Engineer: The target is a pentapeptide repeat-containing protein from Betaproteobacteria, and the binder is a minibinder.
Target sequence: MTREGETFATSEDVRKALAESDEIFRYCHFETAQLEGGDSDGVFLSCTFQDFKWYWGIFNLALFVGCKFVGCTFRGTAFSGCRFVECSFTECHFLADNLGGLCSASETNTYGCSATDCVGFNELFQQTGAT
Starting binder sequence: MLSDDEKRIIIEELKELAEEVLEEIRKEKDRKKIKEILSKLRKKRDEIVDKLREMGYEDFAEEIHRLLHEAMVEGYAILVRKR

Predicted structure:
């Protein structure tokens, strides 16, 4: 199922949207959410994540193409089998939880992505071949 | 009211549960069934964490959430490696 041009502007709306299995989001906006726990395997095409905060989240087999992440914070959040293609990250922070648990990435790739004023991006996503 | 010994026992039991779940995932070949196993673990985690917070054990609830989150992360990592 494809959802297009929608804005999810509350934590509950974002939580419900991200939890939908096998969902495709195109031109959607995920705004001003603070989430604790949960996992998502969505496909996100030309979506924007703004002021999105996720504590102990899991993106699993998620695909992001042409997405923009602005002012997002991930604490102790895992990215398993994800792909980021031509995405941009601006002022995003990838931080430890309050118990010292870091964000993690496994089997996750970034292709043609940019990061500006981010904390922890390069350490987490290990750039291909060039680092 | 939970004593320190009772908290230690809960942690040990949940660690054992996590290892049993991960072993089940390692043996399972059907990716959909693995996702179902992880969904059940997530629900159990949320129930335990919610109950502990309701009882006023915020710090312990966070510790339990972290413990089971780590197990789920490992479970998803196993799932991804079964390509």
């Amino acid at each position: 199922m494809t959802r297009e041009g929608e804005t999810f502007a509350t934590s509950e709306d974002v939580r419900k949207a991200l939890a939908e299995s096998d969902e495709i989001f195109r031109y959607c906006h995920f705004e001003t959410a603070q989430l604790e726990g949960g996992d998502s395997d969505g496909v996100f095409l030309s979506c924007t994540f703004q002021d999105f905060k996720w504590y102990w989240g899991i993106f699993n087999l998620a695909l992001f193409v042409g997405c923009k992440f602005v002012g997002c914070t991930f604490r102790g959040t895992a990215f398993s089998g994800c792909r980021f293609v031509e995405c941009s990250f601006t002022e995003c922070h990838f931080l430890a939880d309050n118990l010292g648990g870091l964000c993690s990435a496994s089997e996750t790739n970034t292709y043609g992505c940019s990061a500006t004023d981010c904390v922890g991006f390069n350490e987490l996503f290990q750039q291909t071949g060039a680092t | 009211m939970l004593s320190d010994d009772e908290k230690r026992i809960i942690i040990e039991e949940l660690k054992e549960l996590a290892e049993e779940v991960l072993e089940e995932i390692r043996k399972e070949k059907d990716r959909k069934k693995i996702k179902e196993i992880l969904s059940k673990l997530r629900k159990k985690r949320d129930e335990i964490v919610d109950k502990l917070r309701e009882m006023g054990y915020e710090d312990f609830a966070e510790e339990i959430h972290r413990l089971l989150h780590e197990a789920m992360v490992e479970g998803y990592a196993i799932l991804v490696r079964k390509r």

Analyst: Every structure and every binding outcome discussed here is computed by a model, not measured, so none of it should be taken as experimental evidence.

Engineer: The first variant carries the mutation D5E. D5 sits on helix 1 of the binder and has no steady contact with the target. What happens?

Analyst: It ranks about the same as the starting design, which stays the incumbent. E5 has no steady target contact either. The mutation keeps the negative charge and adds only a little length, away from the interface, so a flat result is unsurprising.

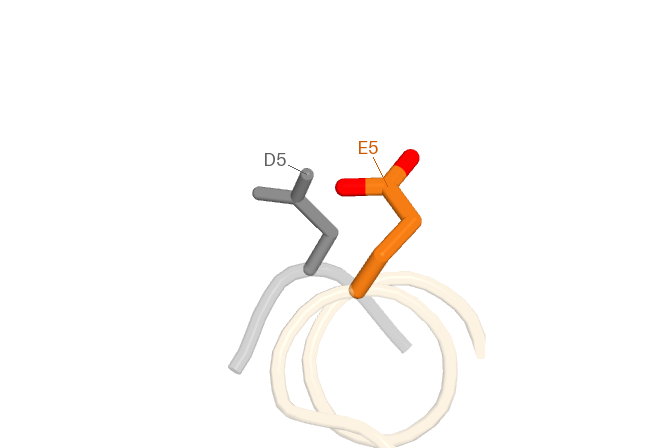
Close-up of D5E, with the old side chain in gray and the new one in orange; no target residue (blue) is close enough to be drawn. The close-ups each come from a single predicted structure, whose polar contacts are dashed; the text follows the consensus of the predictions, so the two can differ.

Engineer: Next is M72Y, on helix 3. In the incumbent, M72 makes only light contact with the target's D39 and I58. Does a larger, aromatic side chain do more there?

Analyst: The variant ranks far worse, so M72 stays. The model does not settle on a trustworthy placement for the complex, which leaves no new contacts to interpret. A likely reason is size: tyrosine is bulkier than methionine and may not fit in the space beside D39 and I58.

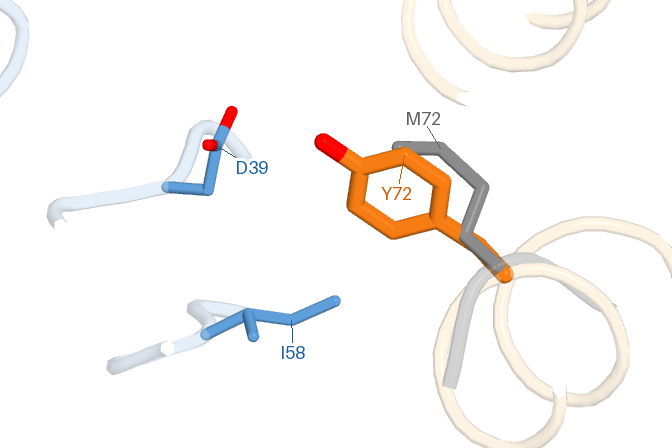
Close-up of M72Y beside the target's D39 and I58.

Engineer: Now Y76N, also on helix 3. Y76 hydrogen-bonds to the target's D39 and packs against D39, I58 and N60. Asparagine is polar too, but much smaller and without a ring. How does it fare?

Analyst: It is inferior by the score, and the incumbent keeps Y76. Again the predicted pose is too uncertain to read contacts from. Asparagine can still form hydrogen bonds, so the probable loss is the broad aromatic surface that lies against I58 and its neighbors.

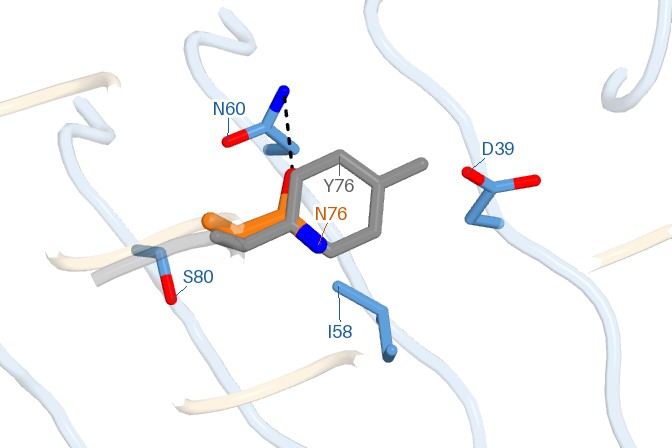
Close-up of Y76N with the target's D39, I58, N60 and S80.

Engineer: The same position again, this time Y76Q. The tyrosine's contacts are as before: the hydrogen bond to D39, and packing on D39, I58 and N60. Glutamine reaches further than asparagine. Is reach what matters?

Analyst: Apparently not. Y76Q ranks far worse than the incumbent, and once more there is no dependable pose. Neither amide has an aromatic ring, and both variants fall behind, which fits the idea that this position needs the ring and not just a polar group.

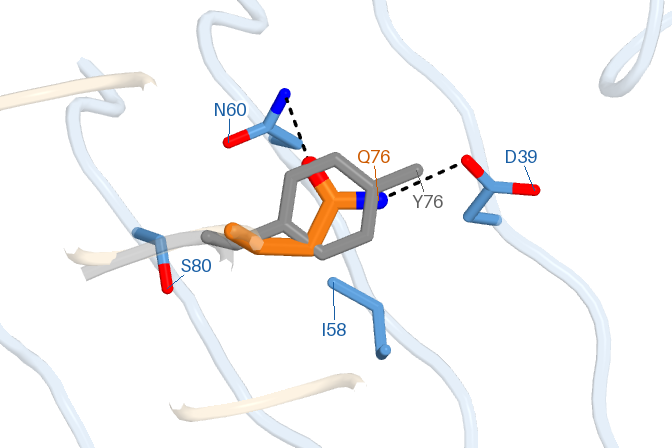
Close-up of Y76Q with the target's D39, I58, N60 and S80.

Engineer: Then R66H, on helix 3. R66 is busy: it packs on the target's W56 and L99, forms a salt bridge with D97, and hydrogen-bonds to the backbone of L99. What does histidine make of that?

Analyst: This variant ranks better and becomes the new incumbent, so H66 is carried forward. H66 still packs on W56 and L99 and hydrogen-bonds to D97, while the bond to the L99 backbone is gone. The contact list gets shorter, so it does not explain the gain by itself. One inference is that histidine suits a mixed site, being aromatic enough for W56 and polar enough for D97.

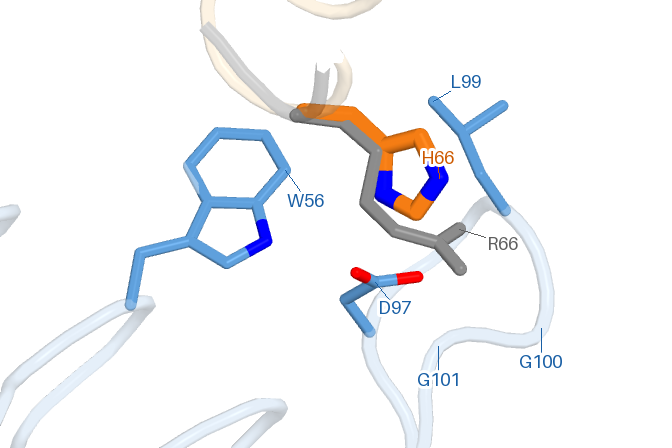
Close-up of R66H with the target's W56, D97, L99, G100 and G101.

Engineer: On that incumbent, R42Q. R42 is on helix 2 and forms a salt bridge with the target's D39. Glutamine has no charge to offer. Does the ranking move?

Analyst: Hardly: the variant ranks level with the incumbent, and R42 stays. Q42 only grazes G38 and D39. The salt bridge disappears without a visible penalty, which suggests that this charge pair contributes little in the predictions.

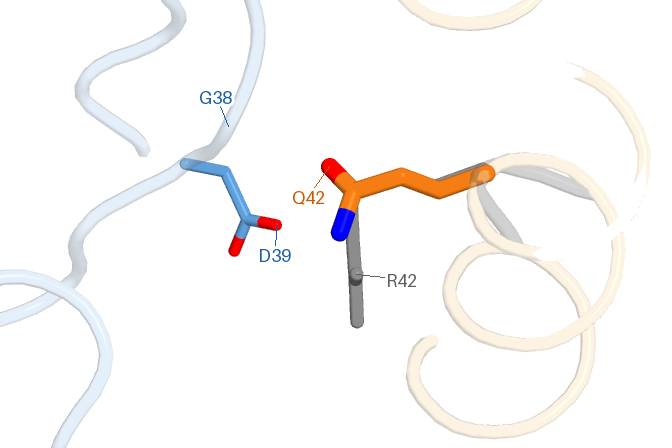
Close-up of R42Q with the target's G38 and D39.

Engineer: R53W is another helix 2 mutation. R53 forms a salt bridge with the target's E36. Tryptophan replaces that charge with a large aromatic side chain. What is the outcome?

Analyst: The variant ranks worse, and R53 is kept. The model offers no reliable pose, so the new side chain's contacts are unknown. Tryptophan cannot pair with the negative charge of E36, and that is a reasonable explanation, although its bulk could also be to blame.

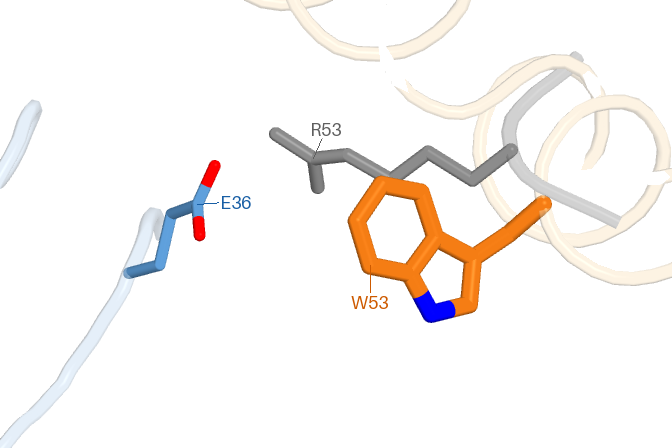
Close-up of R53W with the target's E36.

Engineer: Back to helix 3 for H65K. H65 hydrogen-bonds to the target's E36 and packs on E36 and W56. Lysine brings a positive charge close to E36. Does that pay off?

Analyst: No, H65K is far inferior by the score, and H65 remains. The predicted complex loses its definition, so no salt bridge to E36 can be claimed. Perhaps a charged side chain is a poor neighbor for the aromatic W56, whatever E36 might offer.

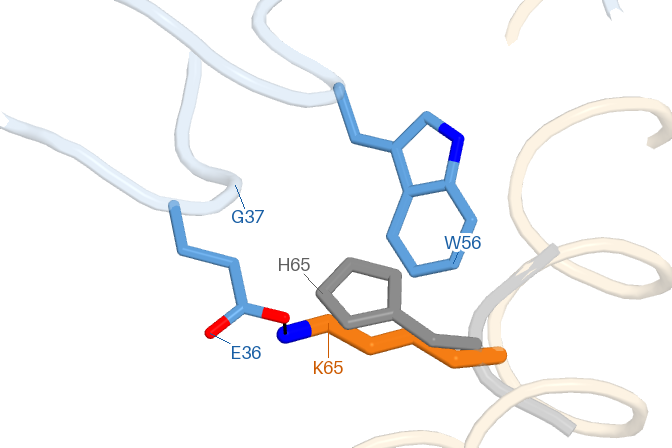
Close-up of H65K with the target's E36, G37 and W56.

Engineer: R83Q comes next, in the loop at the binder's C-terminal end. R83 has no steady contact with the target. Does losing its charge matter?

Analyst: The ranking is essentially unchanged, and R83 stays. Q83 has no steady contact either. Elsewhere, the binder's E62 gains a hydrogen bond to the target's N98, but that brings no clear benefit, and the contacts do not show why it appears.

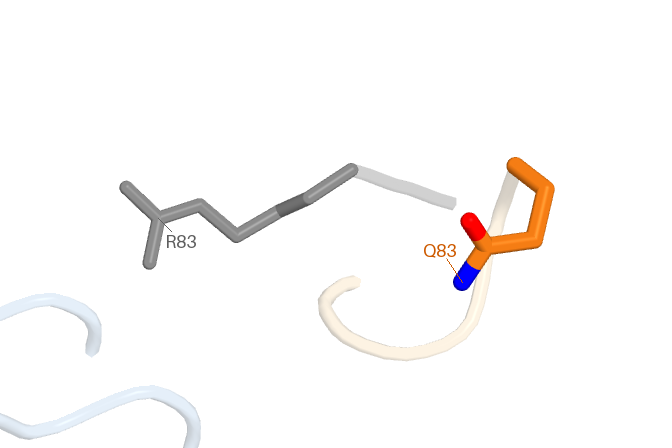
Close-up of R83Q, with the old binder laid onto the new pose; no target residue is close enough to be drawn.

Engineer: Now R81N, near the end of helix 3. R81 makes slight contact with the target's S106. What does the shorter, uncharged asparagine do?

Analyst: It ranks on a par with the incumbent, which keeps R81. N81 lightly touches E107 in place of S106. One weak contact replaces another, so there is little here to shift the ranking.

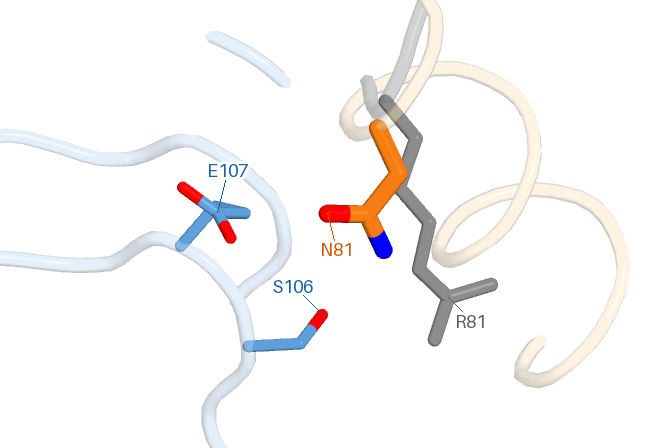
Close-up of R81N with the target's S106 and E107.

Engineer: One residue back on the same helix is V80H. V80 packs against the target's L61, S80, G81 and E107. Histidine could offer hydrogen bonds to some of those. Does it?

Analyst: The variant ranks far worse, and V80 stays. No confident placement emerges, so no hydrogen bonds can be credited. Histidine is larger and more polar than valine, and a small nonpolar side chain probably suits the space beside L61 and G81 better.

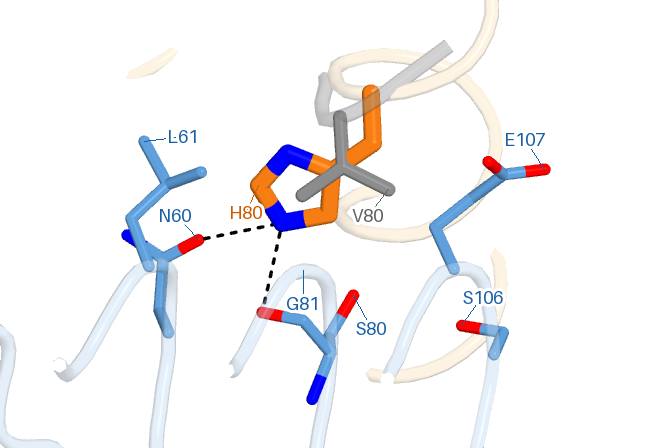
Close-up of V80H with the target's N60, L61, S80, G81, S106 and E107.

Engineer: Position 65 returns with H65M. H65 still has its hydrogen bond to the target's E36 and its packing on E36 and W56. Methionine cannot replace the hydrogen bond. Is that a problem?

Analyst: Not in the predictions. H65M ranks far better, and M65 enters the incumbent. It packs on E36 and W56 as the histidine did, without the hydrogen bond, while the neighboring H66 loses its packing on W56. Methionine is nonpolar and flexible, so it may simply be a better match for the face of W56 than histidine or the charged lysine.

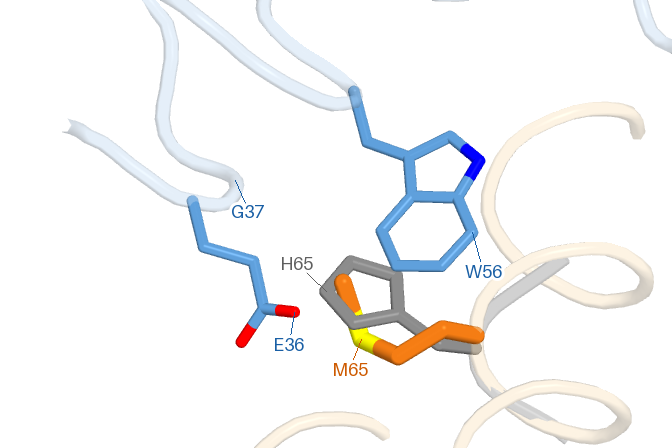
Close-up of H65M with the target's E36, G37 and W56.

Engineer: With M65 in place, the next variant is A77N on helix 3. A77 only brushes the target's S80 and S106. Asparagine adds a polar group facing two serines. What follows?

Analyst: The variant ranks better and becomes the incumbent, now carrying N77. N77 hydrogen-bonds to S80, and the binder's R81 gains a hydrogen bond to S106. Against that, M72 no longer packs on I58. The likely reason for the gain is that a polar side chain suits the polar serine surface better than alanine does.

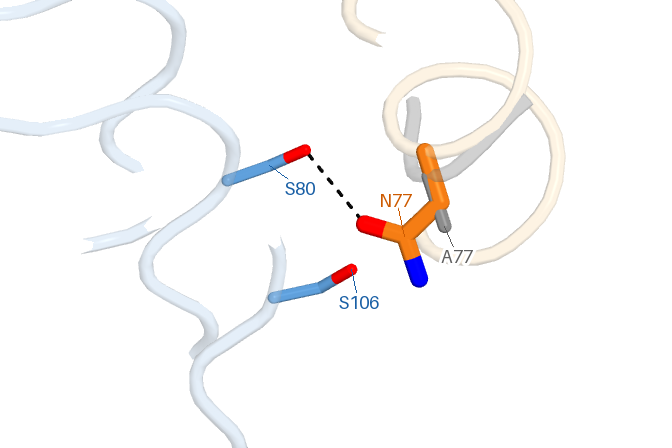
Close-up of A77N with the target's S80 and S106.

Engineer: M65W tests position 65 once more. M65 packs on the target's E36 and W56. Tryptophan offers a larger surface to the same residues. Is more surface better?

Analyst: It is not: M65W ranks far worse than the incumbent, and M65 stays. W65 packs on E36, W56 and also G37, so it touches more of the target than methionine does. The contacts therefore do not explain the drop. Excess bulk is a possible cause, but the model does not show it directly.

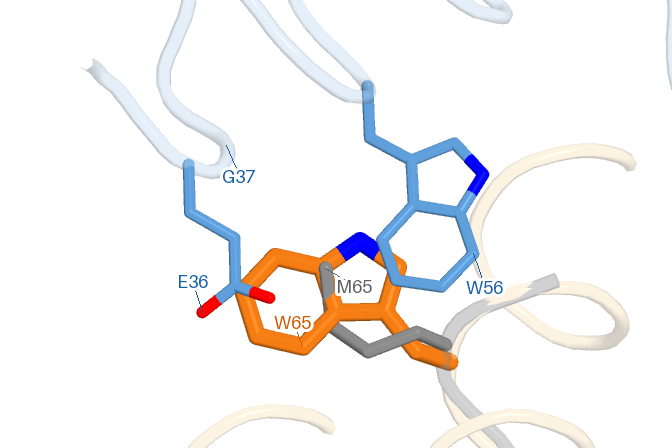
Close-up of M65W with the target's E36, G37 and W56.

Engineer: R42Q is tried again, now on an incumbent that carries H66, M65 and N77. R42 still has its salt bridge with the target's D39. Does the new background change the answer?

Analyst: It does not; the two designs are again about equal, and R42 is retained. Q42 has the same faint contact with G38 and D39 as before. In both backgrounds the salt bridge looks dispensable.

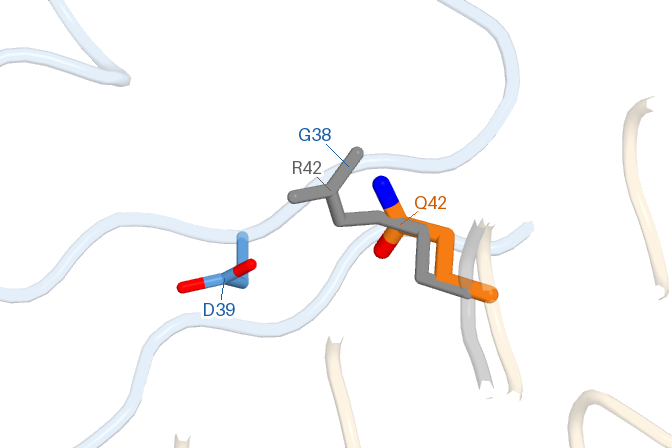
Close-up of R42Q in the later background, with the target's G38 and D39.

Engineer: R31T is also on helix 2. R31 makes a marginal contact with the target's L61. Threonine is shorter and uncharged. Any effect?

Analyst: None worth counting: the variant ranks about the same, and R31 stays. T31 has no steady contact, while the binder's R83 now packs on L61. The contact lost was slight to begin with, which fits the flat result.

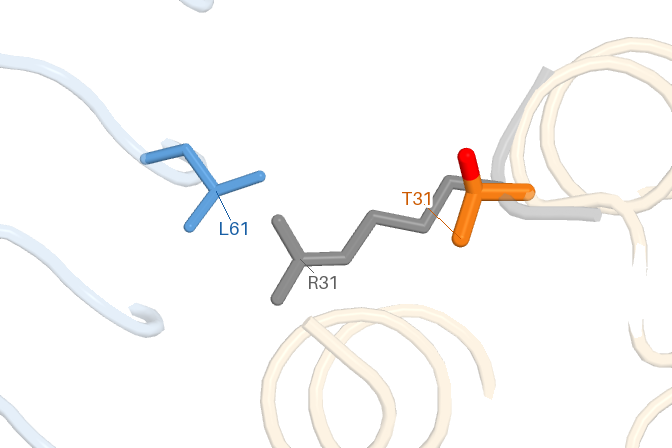
Close-up of R31T with the target's L61.

Engineer: V21A goes back to helix 1. V21 has no steady contact with the target. Does trimming it to alanine matter?

Analyst: The ranking barely responds, and the incumbent keeps V21. A21 makes no steady target contact either. The mutation removes a little nonpolar bulk without altering what the target sees.

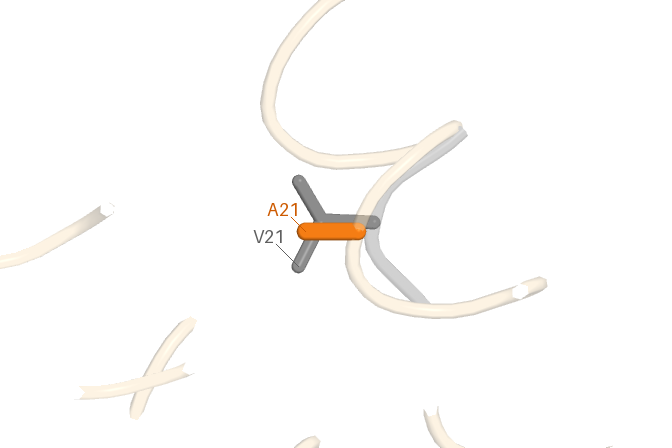
Close-up of V21A; no target residue is close enough to be drawn.

Engineer: D4E is a like-for-like change in charge on helix 1. D4 has no steady target contact. What does the model say?

Analyst: The two are indistinguishable in rank, so D4 remains. E4 also stays clear of the target, and the charge is the same.

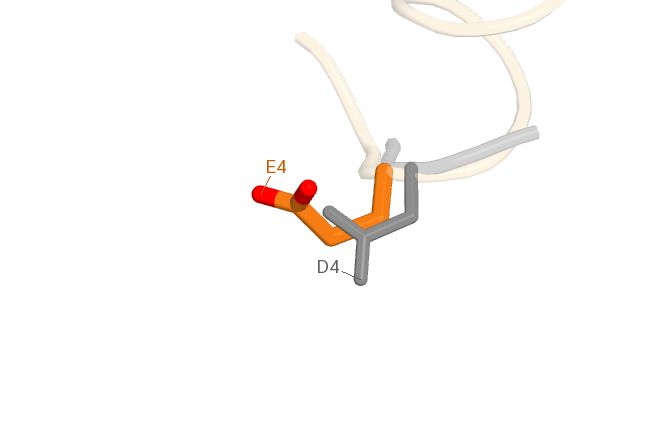
Close-up of D4E; no target residue is close enough to be drawn.

Engineer: K15E, again on helix 1, reverses a charge. K15 has no steady contact with the target. Does the reversal register?

Analyst: No real change: K15E ranks alongside the incumbent, which keeps K15. E15 has no steady target contact. Even a full swap of charge seems to count for little this far from the interface.

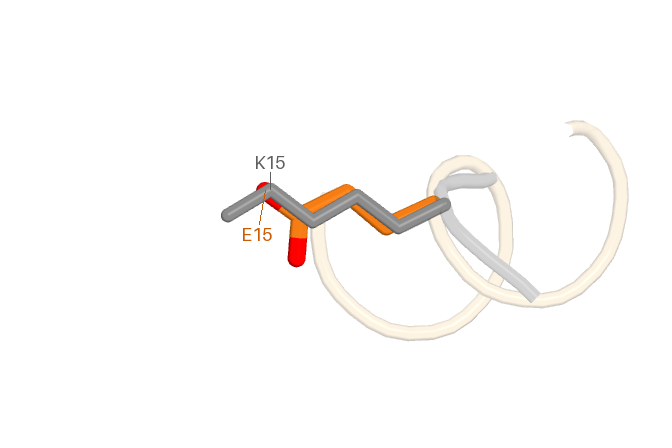
Close-up of K15E; no target residue is close enough to be drawn.

Engineer: Which design stands at the end, and how does it compare with the start?

Analyst: The overall best is the starting design with R66H/H65M/A77N. It ranks far better than the start, and its predicted interface is confident.
Final binder sequence: MLSDDEKRIIIEELKELAEEVLEEIRKEKDRKKIKEILSKLRKKRDEIVDKLREMGYEDFAEEIMHLLHEAMVEGYNILVRKR

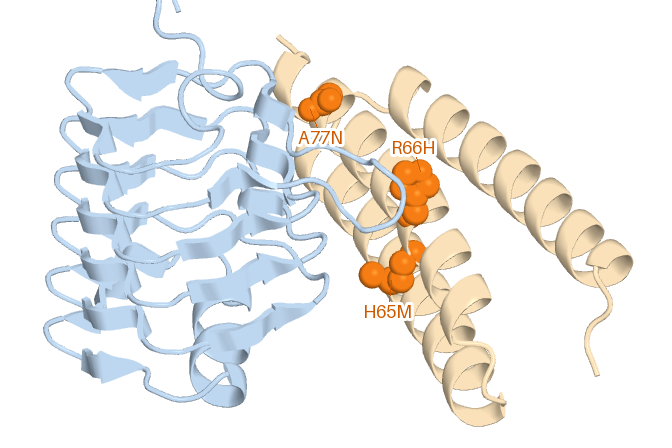
The whole final complex, with the target in pale blue, the binder in pale orange, and the side chains that differ from the start as orange spheres.

Engineer: So what does this target want from a binder?

Analyst: The predictions favor a helix 3 that matches the target patch by patch.

Around the target's W56 and E36, position 65 does best with a nonpolar, flexible side chain of moderate size. Methionine outranks histidine, while lysine and tryptophan both fall far behind. Next to it, position 66 favors histidine over arginine, with a hydrogen bond to D97 and packing on L99 in the final design.

Along D39, I58 and N60, position 76 calls for tyrosine. Asparagine and glutamine both lose ground, so a polar group without the ring is not enough. Position 72 should not take a tyrosine. At position 80, beside L61, S80 and G81, a small nonpolar valine is favored over histidine.

Near S80 and S106, a polar side chain at position 77 helps. In the final design N77 bonds to S80, and R81 bonds to S106 and forms a salt bridge with E107. R81N was neutral, but it was tried only before N77 arrived, so the value of R81 beside N77 is open.

Engineer: And the acidic residues of the target? Is positive charge the answer there?

Analyst: Only in places. On helix 2, R53 pairs with E36, and replacing it with tryptophan costs rank, though charge and size are not separated. R42 pairs with D39, yet glutamine does as well in two backgrounds. K35 pairs with D41 but was never varied. Lysine at position 65 shows that a positive charge near E36 can also go badly. E62, H69 and V73 contact the target in the final design too, but they are untested, so keeping them is merely the cautious choice.

What to avoid, then, is bulk or charge against W56, polar replacements for Y76 or V80, and effort spent on helix 1, where every change tried leaves the ranking about where it was.